Interviewer: The target is a phage tail protein from Salmonella enterica, possibly a single domain: FEPRRPAWLTYPLAKYNVTVRMRTGVHQTLVAFLSRLGGVNSFLWTPPYTWTHIRVICRIWSIKVGSLWVTVTTTFEQVV

The starting binder is a nanobody, numbered sequentially along its chain: QVQLVESGGGLVQPGGSLRLSCAASGFPYSPVIIYWVRQAPGKGPEWLSHMLTDGDYKKYTDSVKGRFTISRDNAKNTLYLQMNSLKPDDTAVYYCVAAPIFGLELDYWGQGTQVTVSS

This is the structural model for those sequences.
Amino acid sequence: FEPRRPAWLTYPLAKYNVTVRMRTGVHQTLVAFLSRLGGVNSFLWTPPYTWTHIRVICRIWSIKVGSLWVTVTTTFEQVV
Amino acid sequence: QVQLVESGGGLVQPGGSLRLSCAASGFPYSPVIIYWVRQAPGKGPEWLSHMLTDGDYKKYTDSVKGRFTISRDNAKNTLYLQMNSLKPDDTAVYYCVAAPIFGLELDYWGQGTQVTVSS
Repeated sequence: FEPRRPAWLTYPLAKYNVTVRMRTGVHQTLVAFLSRLGGVNSFLWTPPYTWTHIRVICRIWSIKVGSLWVTVTTTFEQVV
Repeated sequence: QVQLVESGGGLVQPGGSLRLSCAASGFPYSPVIIYWVRQAPGKGPEWLSHMLTDGDYKKYTDSVKGRFTISRDNAKNTLYLQMNSLKPDDTAVYYCVAAPIFGLELDYWGQGTQVTVSS
């Protein structure tokens, strides 16, 4: 038996482009969290303007460091 | 309806200890950074410490490092600031502030709890 299109493949998982700004230095707490998850361990997240949490992973992120503010840009990929 | 309620403040002698609590409710399932901030009379706010609610990563400003410890009780949805070796300079209103890190950039503030360190 070889499923060519399992049911889970017919419901594409969402991807969310997210950006956050935080004080310089505080971003290290966020990076430590994401690094500990290693891009494979998921976490619960409630997207803005929603009441429903989803489970996501965060594989990669980019950081733009200013003197007072850091911008972290990433993509959250929904998982089961 | 995110709510943050600080408690545990009071009057204490120099060298004494206090444990502040921040009871949190109404947070969505999301990573949140919680800050402890204090404001002394005639001074601007001072960011003391922060941690992520979904992890054990903690950071402290130099003025409190080694004297203050933040912690969390997940079962009670409560964060703590253990303050040891208190000095008169620690006299301030202490606030718990929450910032959801991948949502709207809105900070949620508690009402504060007064800590007075005096002989």

What is the site like?

Designer: It spans a helical stretch around target V26 to R36, neighbouring strands, and a loop around T46 to H53. Every structure and binding effect here is a computed prediction, not a measurement. The starting binder has no reliable placement, so its residues have no assignable contacts.

Interviewer: Does I101T/G103Y, in CDR3, cost us any predicted binding?

Designer: Yes, binding is lost. The binder remains unplaced, and the effects of the two substitutions cannot be separated.

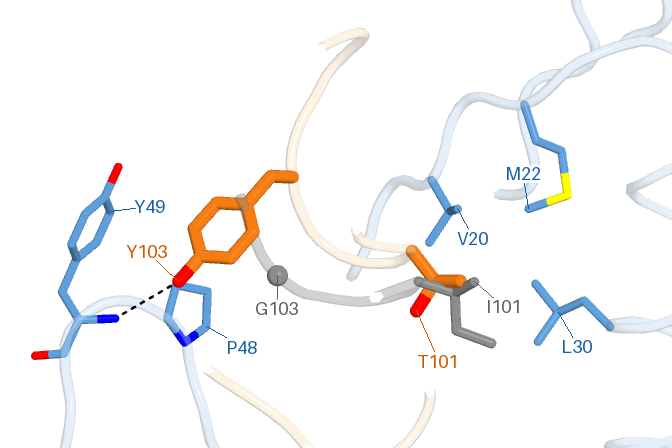
I101T/G103Y near target V20, M22, L30, P48 and Y49, with old side chains gray, new ones orange and target residues blue. These views use one predicted model apiece and draw its polar contacts as dashes; the text counts only contacts that most of the models share.

Interviewer: Does P31W, in CDR1, push predicted affinity up or down?

Designer: Down. Tryptophan offers a large surface but removes proline's backbone restraint; without a settled pose, the cause is unclear.

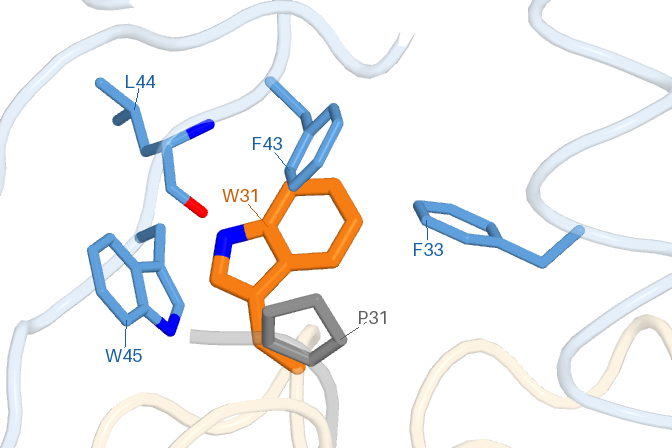
P31W near target F33, F43, L44 and W45.

Interviewer: Is P28S, also in CDR1, predicted to bind more strongly than the incumbent, our best design so far?

Designer: No, more weakly. Serine may loosen the loop, though there are no dependable contacts to check.

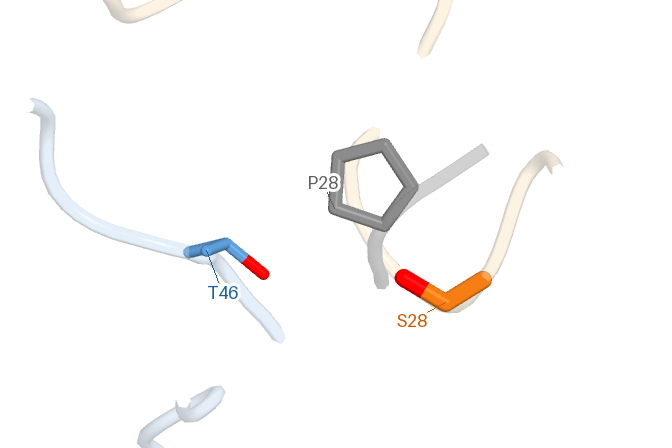
P28S near target T46.

Interviewer: Classify P28R/G55T, in CDR1 and CDR2, by its expected effect on affinity.

Designer: Affinity-reducing, and still unplaced. Both variants lacking P28 do worse, hinting that the proline is useful, though G55T may contribute.

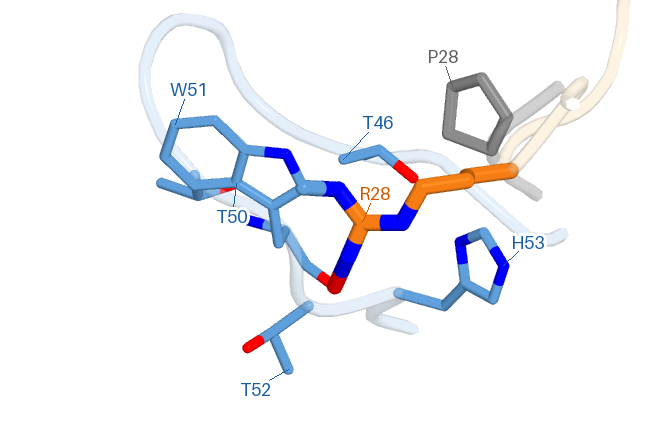
P28R near target T46 and T50 to H53.

Interviewer: How does Y29F, in CDR1, compare with the incumbent in prediction?

Designer: It probably underperforms. Only a hydroxyl is removed, but no trustworthy pose shows why that matters.

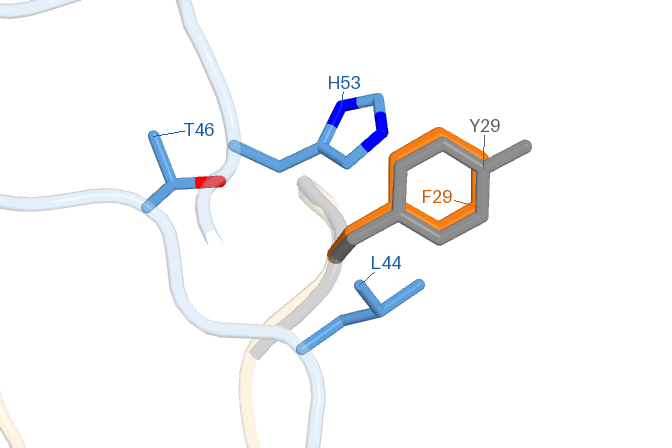
Y29F near target L44, T46 and H53.

Interviewer: Does K59S, in CDR2, cost any modelled binding?

Designer: No, binding holds about level. The serine makes no consistent contact with the target, and we keep the starting design.

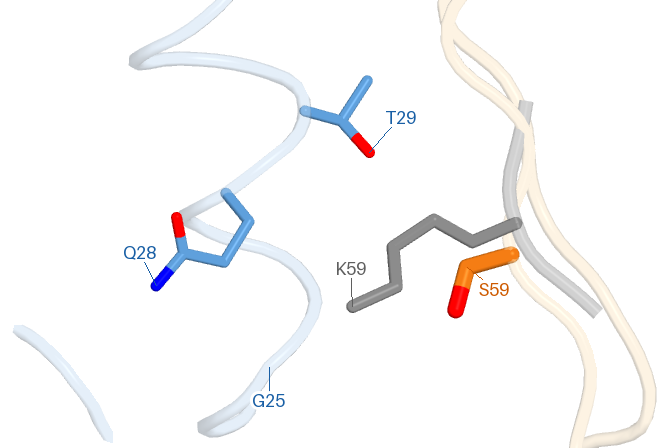
K59S near target G25, Q28 and T29.

Interviewer: Which way does P31G/Y57W, in CDR1 and CDR2, move computed affinity?

Designer: Down, with the placement unresolved. P31 is again replaced in a losing variant, but the bulkier ring at 57 could also be responsible.

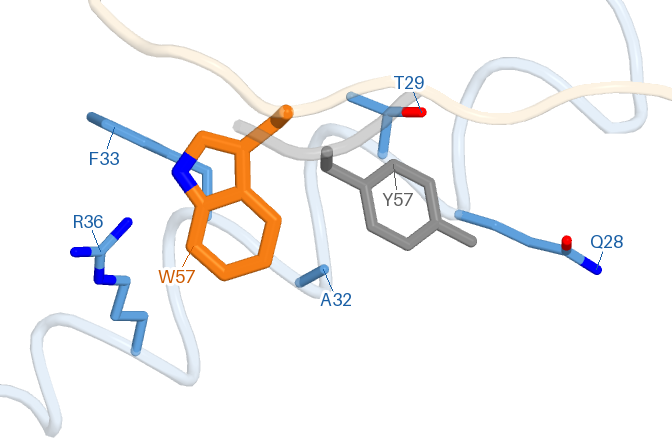
Y57W near target Q28, T29, A32, F33 and R36.

Interviewer: Is K59H/L104R, in CDR2 and CDR3, a stronger predicted binder?

Designer: No, roughly equivalent. Moving a positive charge between the loops yields no definite pose, and neither substitution is kept.

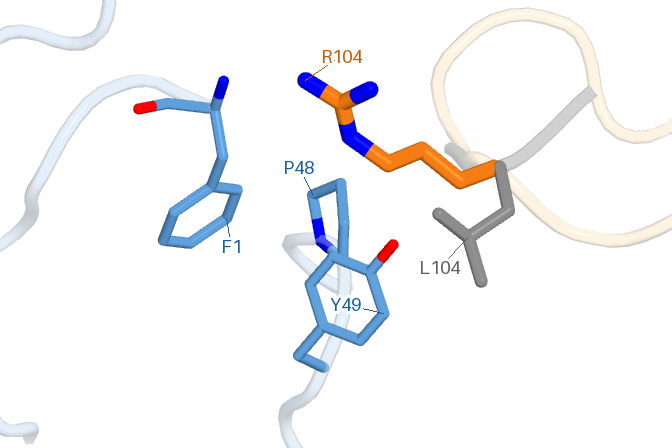
L104R near target F1, P48 and Y49.

Interviewer: How would you classify the predicted effect of I101L, in CDR3?

Designer: Neutral. It reshapes a hydrophobic side chain on a binder that remains unplaced, so the incumbent stays.

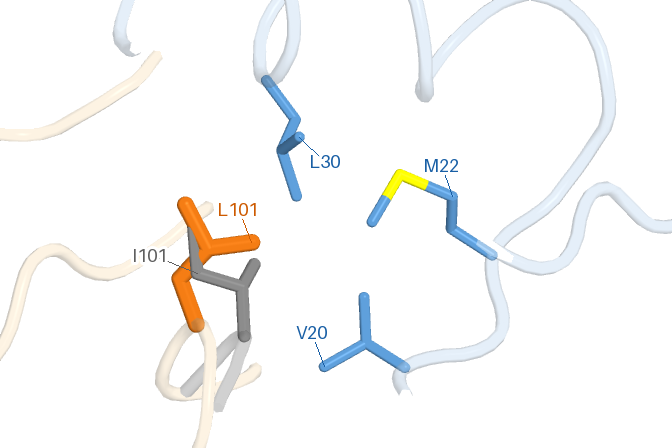
I101L near target V20, M22 and L30.

Interviewer: Evaluate D54Y/G103R, in CDR2 and CDR3, where neither old residue has a known partner.

Designer: It is predicted to outperform the starting design by a wide margin, and becomes the incumbent. The binder now has a defined pose. Y54 rests against target F33, F43 and L44 and hydrogen-bonds to the L44 backbone, while R103 hydrogen-bonds to the backbone of target T46 and P47.

An aromatic ring plausibly suits that hydrophobic patch better than aspartate, whose charge is costly to bury. Arginine can reach backbone carbonyls, whereas glycine has no side chain to offer. Neither substitution can take the credit alone.

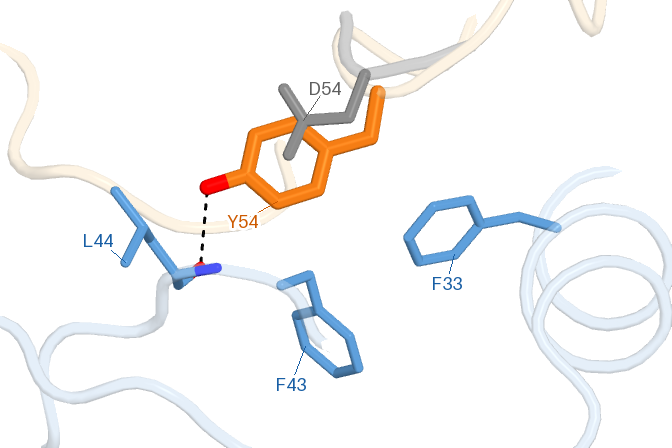
D54Y near target F33, F43 and L44.

Interviewer: Binder A99, in CDR3, has no lasting target contact. Does A99Q cost any predicted binding?

Designer: No, it gains binding and is carried forward. Q99 hydrogen-bonds to the backbone of target R21, probably because its amide reaches a strand that alanine cannot. Binder framework residue W47 also meets target R23 and binder F102 meets target V72, while Y54 loses its packing against target L44.

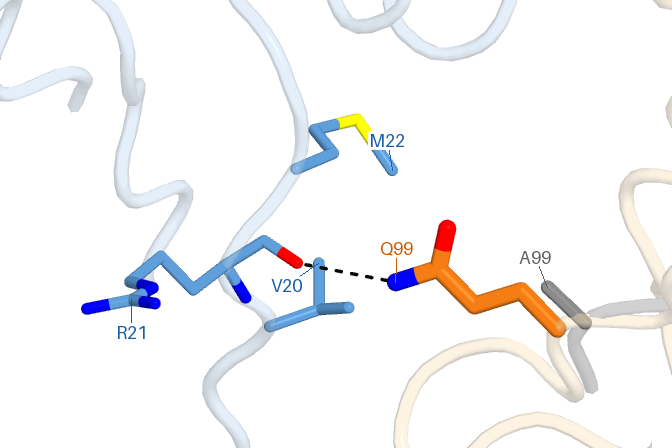
A99Q near target V20, R21 and M22.

Interviewer: Binder S30, in CDR1, lies against target W45 and hydrogen-bonds to the T46 backbone. Does S30F send predicted affinity up or down?

Designer: Down. F30 leans on target L44 and bonds to T46 through its own backbone. Binder Y29, P31 and L104 gain contacts with target W51, W45 and Y49, respectively, but binder P28 and Y29 lose their hold on target T46. The large ring seems to displace a loop that fits better with serine.

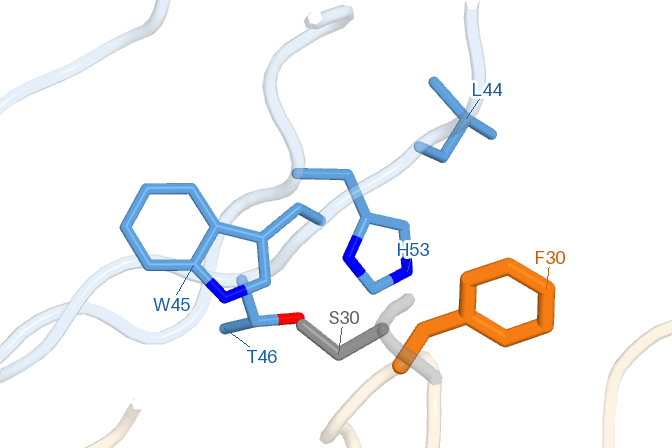
S30F near target L44, W45, T46 and H53.

Interviewer: Binder F102, in CDR3, touches target V18, T19, V20, L30, W45, V72, T74 and F76, and its backbone hydrogen-bonds to W45. Is F102N a stronger predicted binder?

Designer: No, about equivalent, so F102 stays. N102 touches only target W45 and P48. Binder P31 picks up target F33, while R103 loses its bonds to the target backbone. The contacts do not explain why giving up so much costs so little.

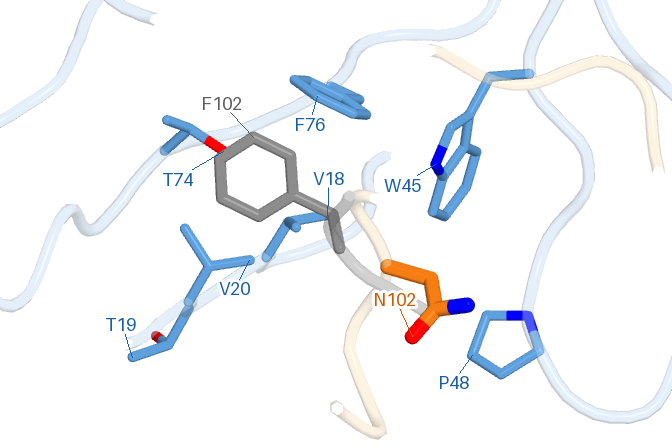
F102N near target V18 to V20, W45, P48, T74 and F76.

Interviewer: Binder K59 hydrogen-bonds to target Q28, and Q99 to the backbone of target R21. Classify the predicted effect of K59N/Q99V.

Designer: Strongly affinity-reducing. Neither replacement keeps a steady contact; binder Y54 regains target L44, but F102 loses target V72. Asparagine is probably too short, and valine's side chain cannot hydrogen-bond. The blame cannot be divided, since the earlier, harmless changes at 59 come from a binder without this established pose.

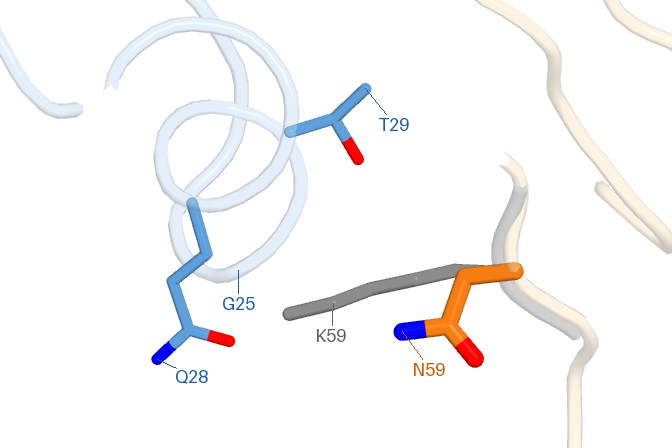
K59N near target G25, Q28 and T29.

Interviewer: Evaluate F102Y, which adds a hydroxyl to the ring lying among those mostly hydrophobic target residues.

Designer: It probably matches the incumbent in predicted binding and is not kept. Like asparagine, tyrosine touches only target W45 and P48, while binder L104 gains target Y49. Both polar side chains may avoid the hydrophobic pocket, which suggests that filling it is optional.

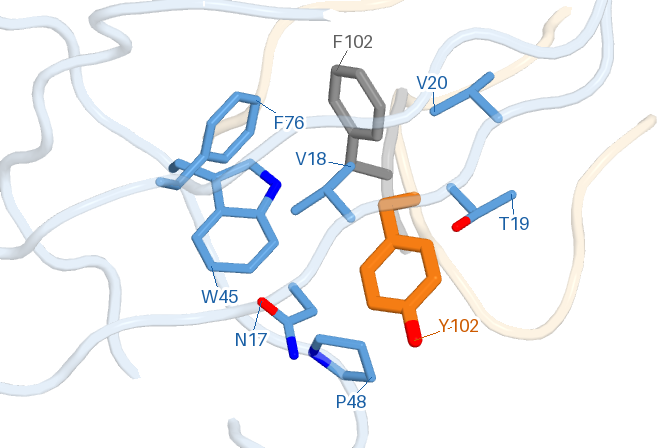
F102Y near target N17 to V20, W45, P48 and F76.

Interviewer: Binder L52, in CDR2, touches target F33. Y54 touches target F33 and F43 and bonds to the L44 backbone. Does L52P/Y54E cost any predicted binding?

Designer: Yes, a great deal, and the pose becomes unreliable. Glutamate returns a negative charge to the position facing the hydrophobic patch, echoing the starting aspartate. Proline could also distort CDR2, so either substitution may be at fault.

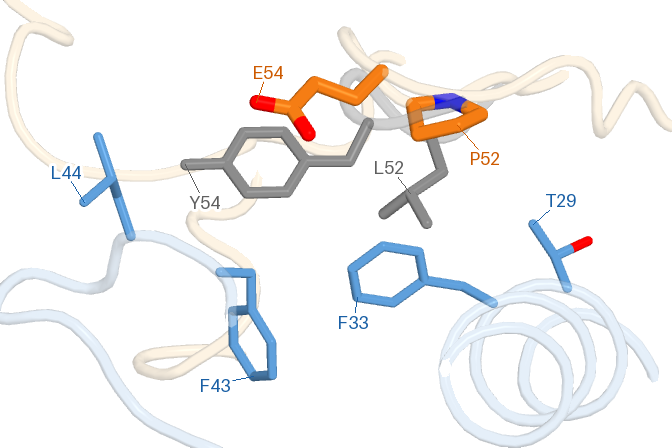
L52P/Y54E, laid onto the earlier design's pose, near target T29, F33, F43 and L44.

Interviewer: Binder F27, in CDR1, makes no regular target contact. Does F27M push expected affinity up or down?

Designer: Neither, it seems, so F27 remains. Methionine also stays off the target, which probably explains the tolerance, although binder P28 loses contact with target T46.

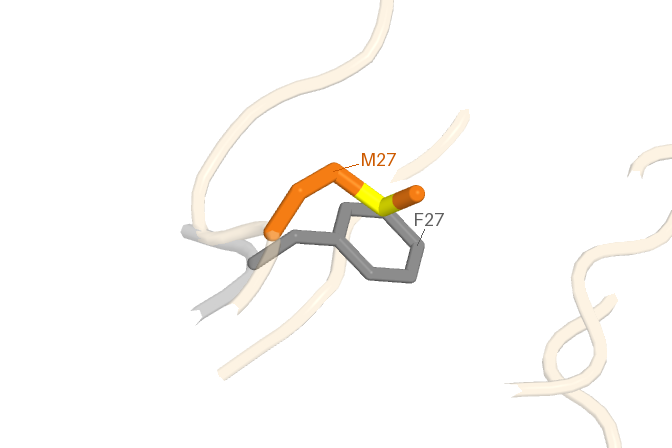
F27M, with no target residue close enough to draw.

Interviewer: Binder I101 now sits against target L30. On this background, is I101L predicted to be stronger than the incumbent?

Designer: Yes, stronger, and it is kept. L101 only grazes target V20, M22, L30 and W45. Binder Y54 recovers its packing against target L44, while F102 loses target V72. Leucine branches farther from the backbone and may let the loops settle better, though such light contacts hardly explain the gain. The same substitution is neutral in the starting design, so its value appears to depend on its surroundings.

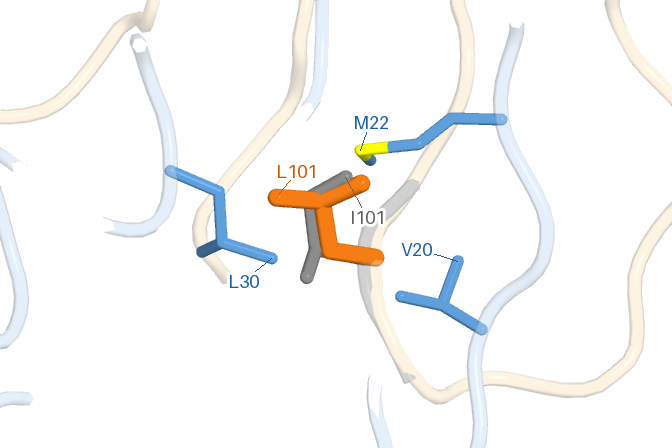
I101L near target V20, M22 and L30.

Interviewer: Which design is best overall?

Designer: The one carrying D54Y/A99Q/I101L/G103R, with a confidently modelled interface and far better predicted binding than the start: QVQLVESGGGLVQPGGSLRLSCAASGFPYSPVIIYWVRQAPGKGPEWLSHMLTYGDYKKYTDSVKGRFTISRDNAKNTLYLQMNSLKPDDTAVYYCVAQPLFRLELDYWGQGTQVTVSS

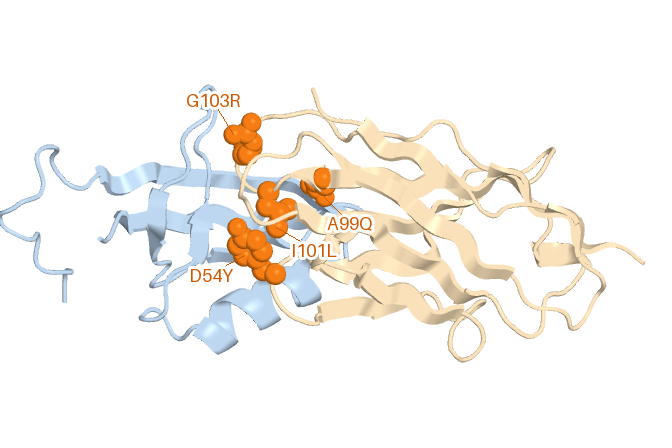
The final complex, with the target pale blue, the binder pale orange and side chains differing from the start as orange spheres.

Interviewer: What does this target want from a binder?

Designer: The predictions favor hydrophobic cover for its helix and adjoining strand, combined with hydrogen bonds to its exposed backbone. In CDR2, that means an aromatic Y54 against target F33, F43 and L44, with binder L52 and Y57 also covering F33. Binder H50 and K59 supply hydrogen bonds to target T29 and Q28.

In CDR3, they favor long polar side chains: Q99 for the backbone of target R21, and R103 for that of T46 and P47, although R103 is never tested alone and its bonds can be lost without a clear penalty. Leucine is preferred to isoleucine at 101, while 102 accepts phenylalanine, tyrosine or asparagine.

In CDR1, they favor keeping P28, Y29, a small polar S30 and P31 along target F43 to T46. They argue against bulk at binder position 30, and against the paired changes that put proline at 52 with an acid at 54, or remove the hydrogen-bonding reach of 59 and 99.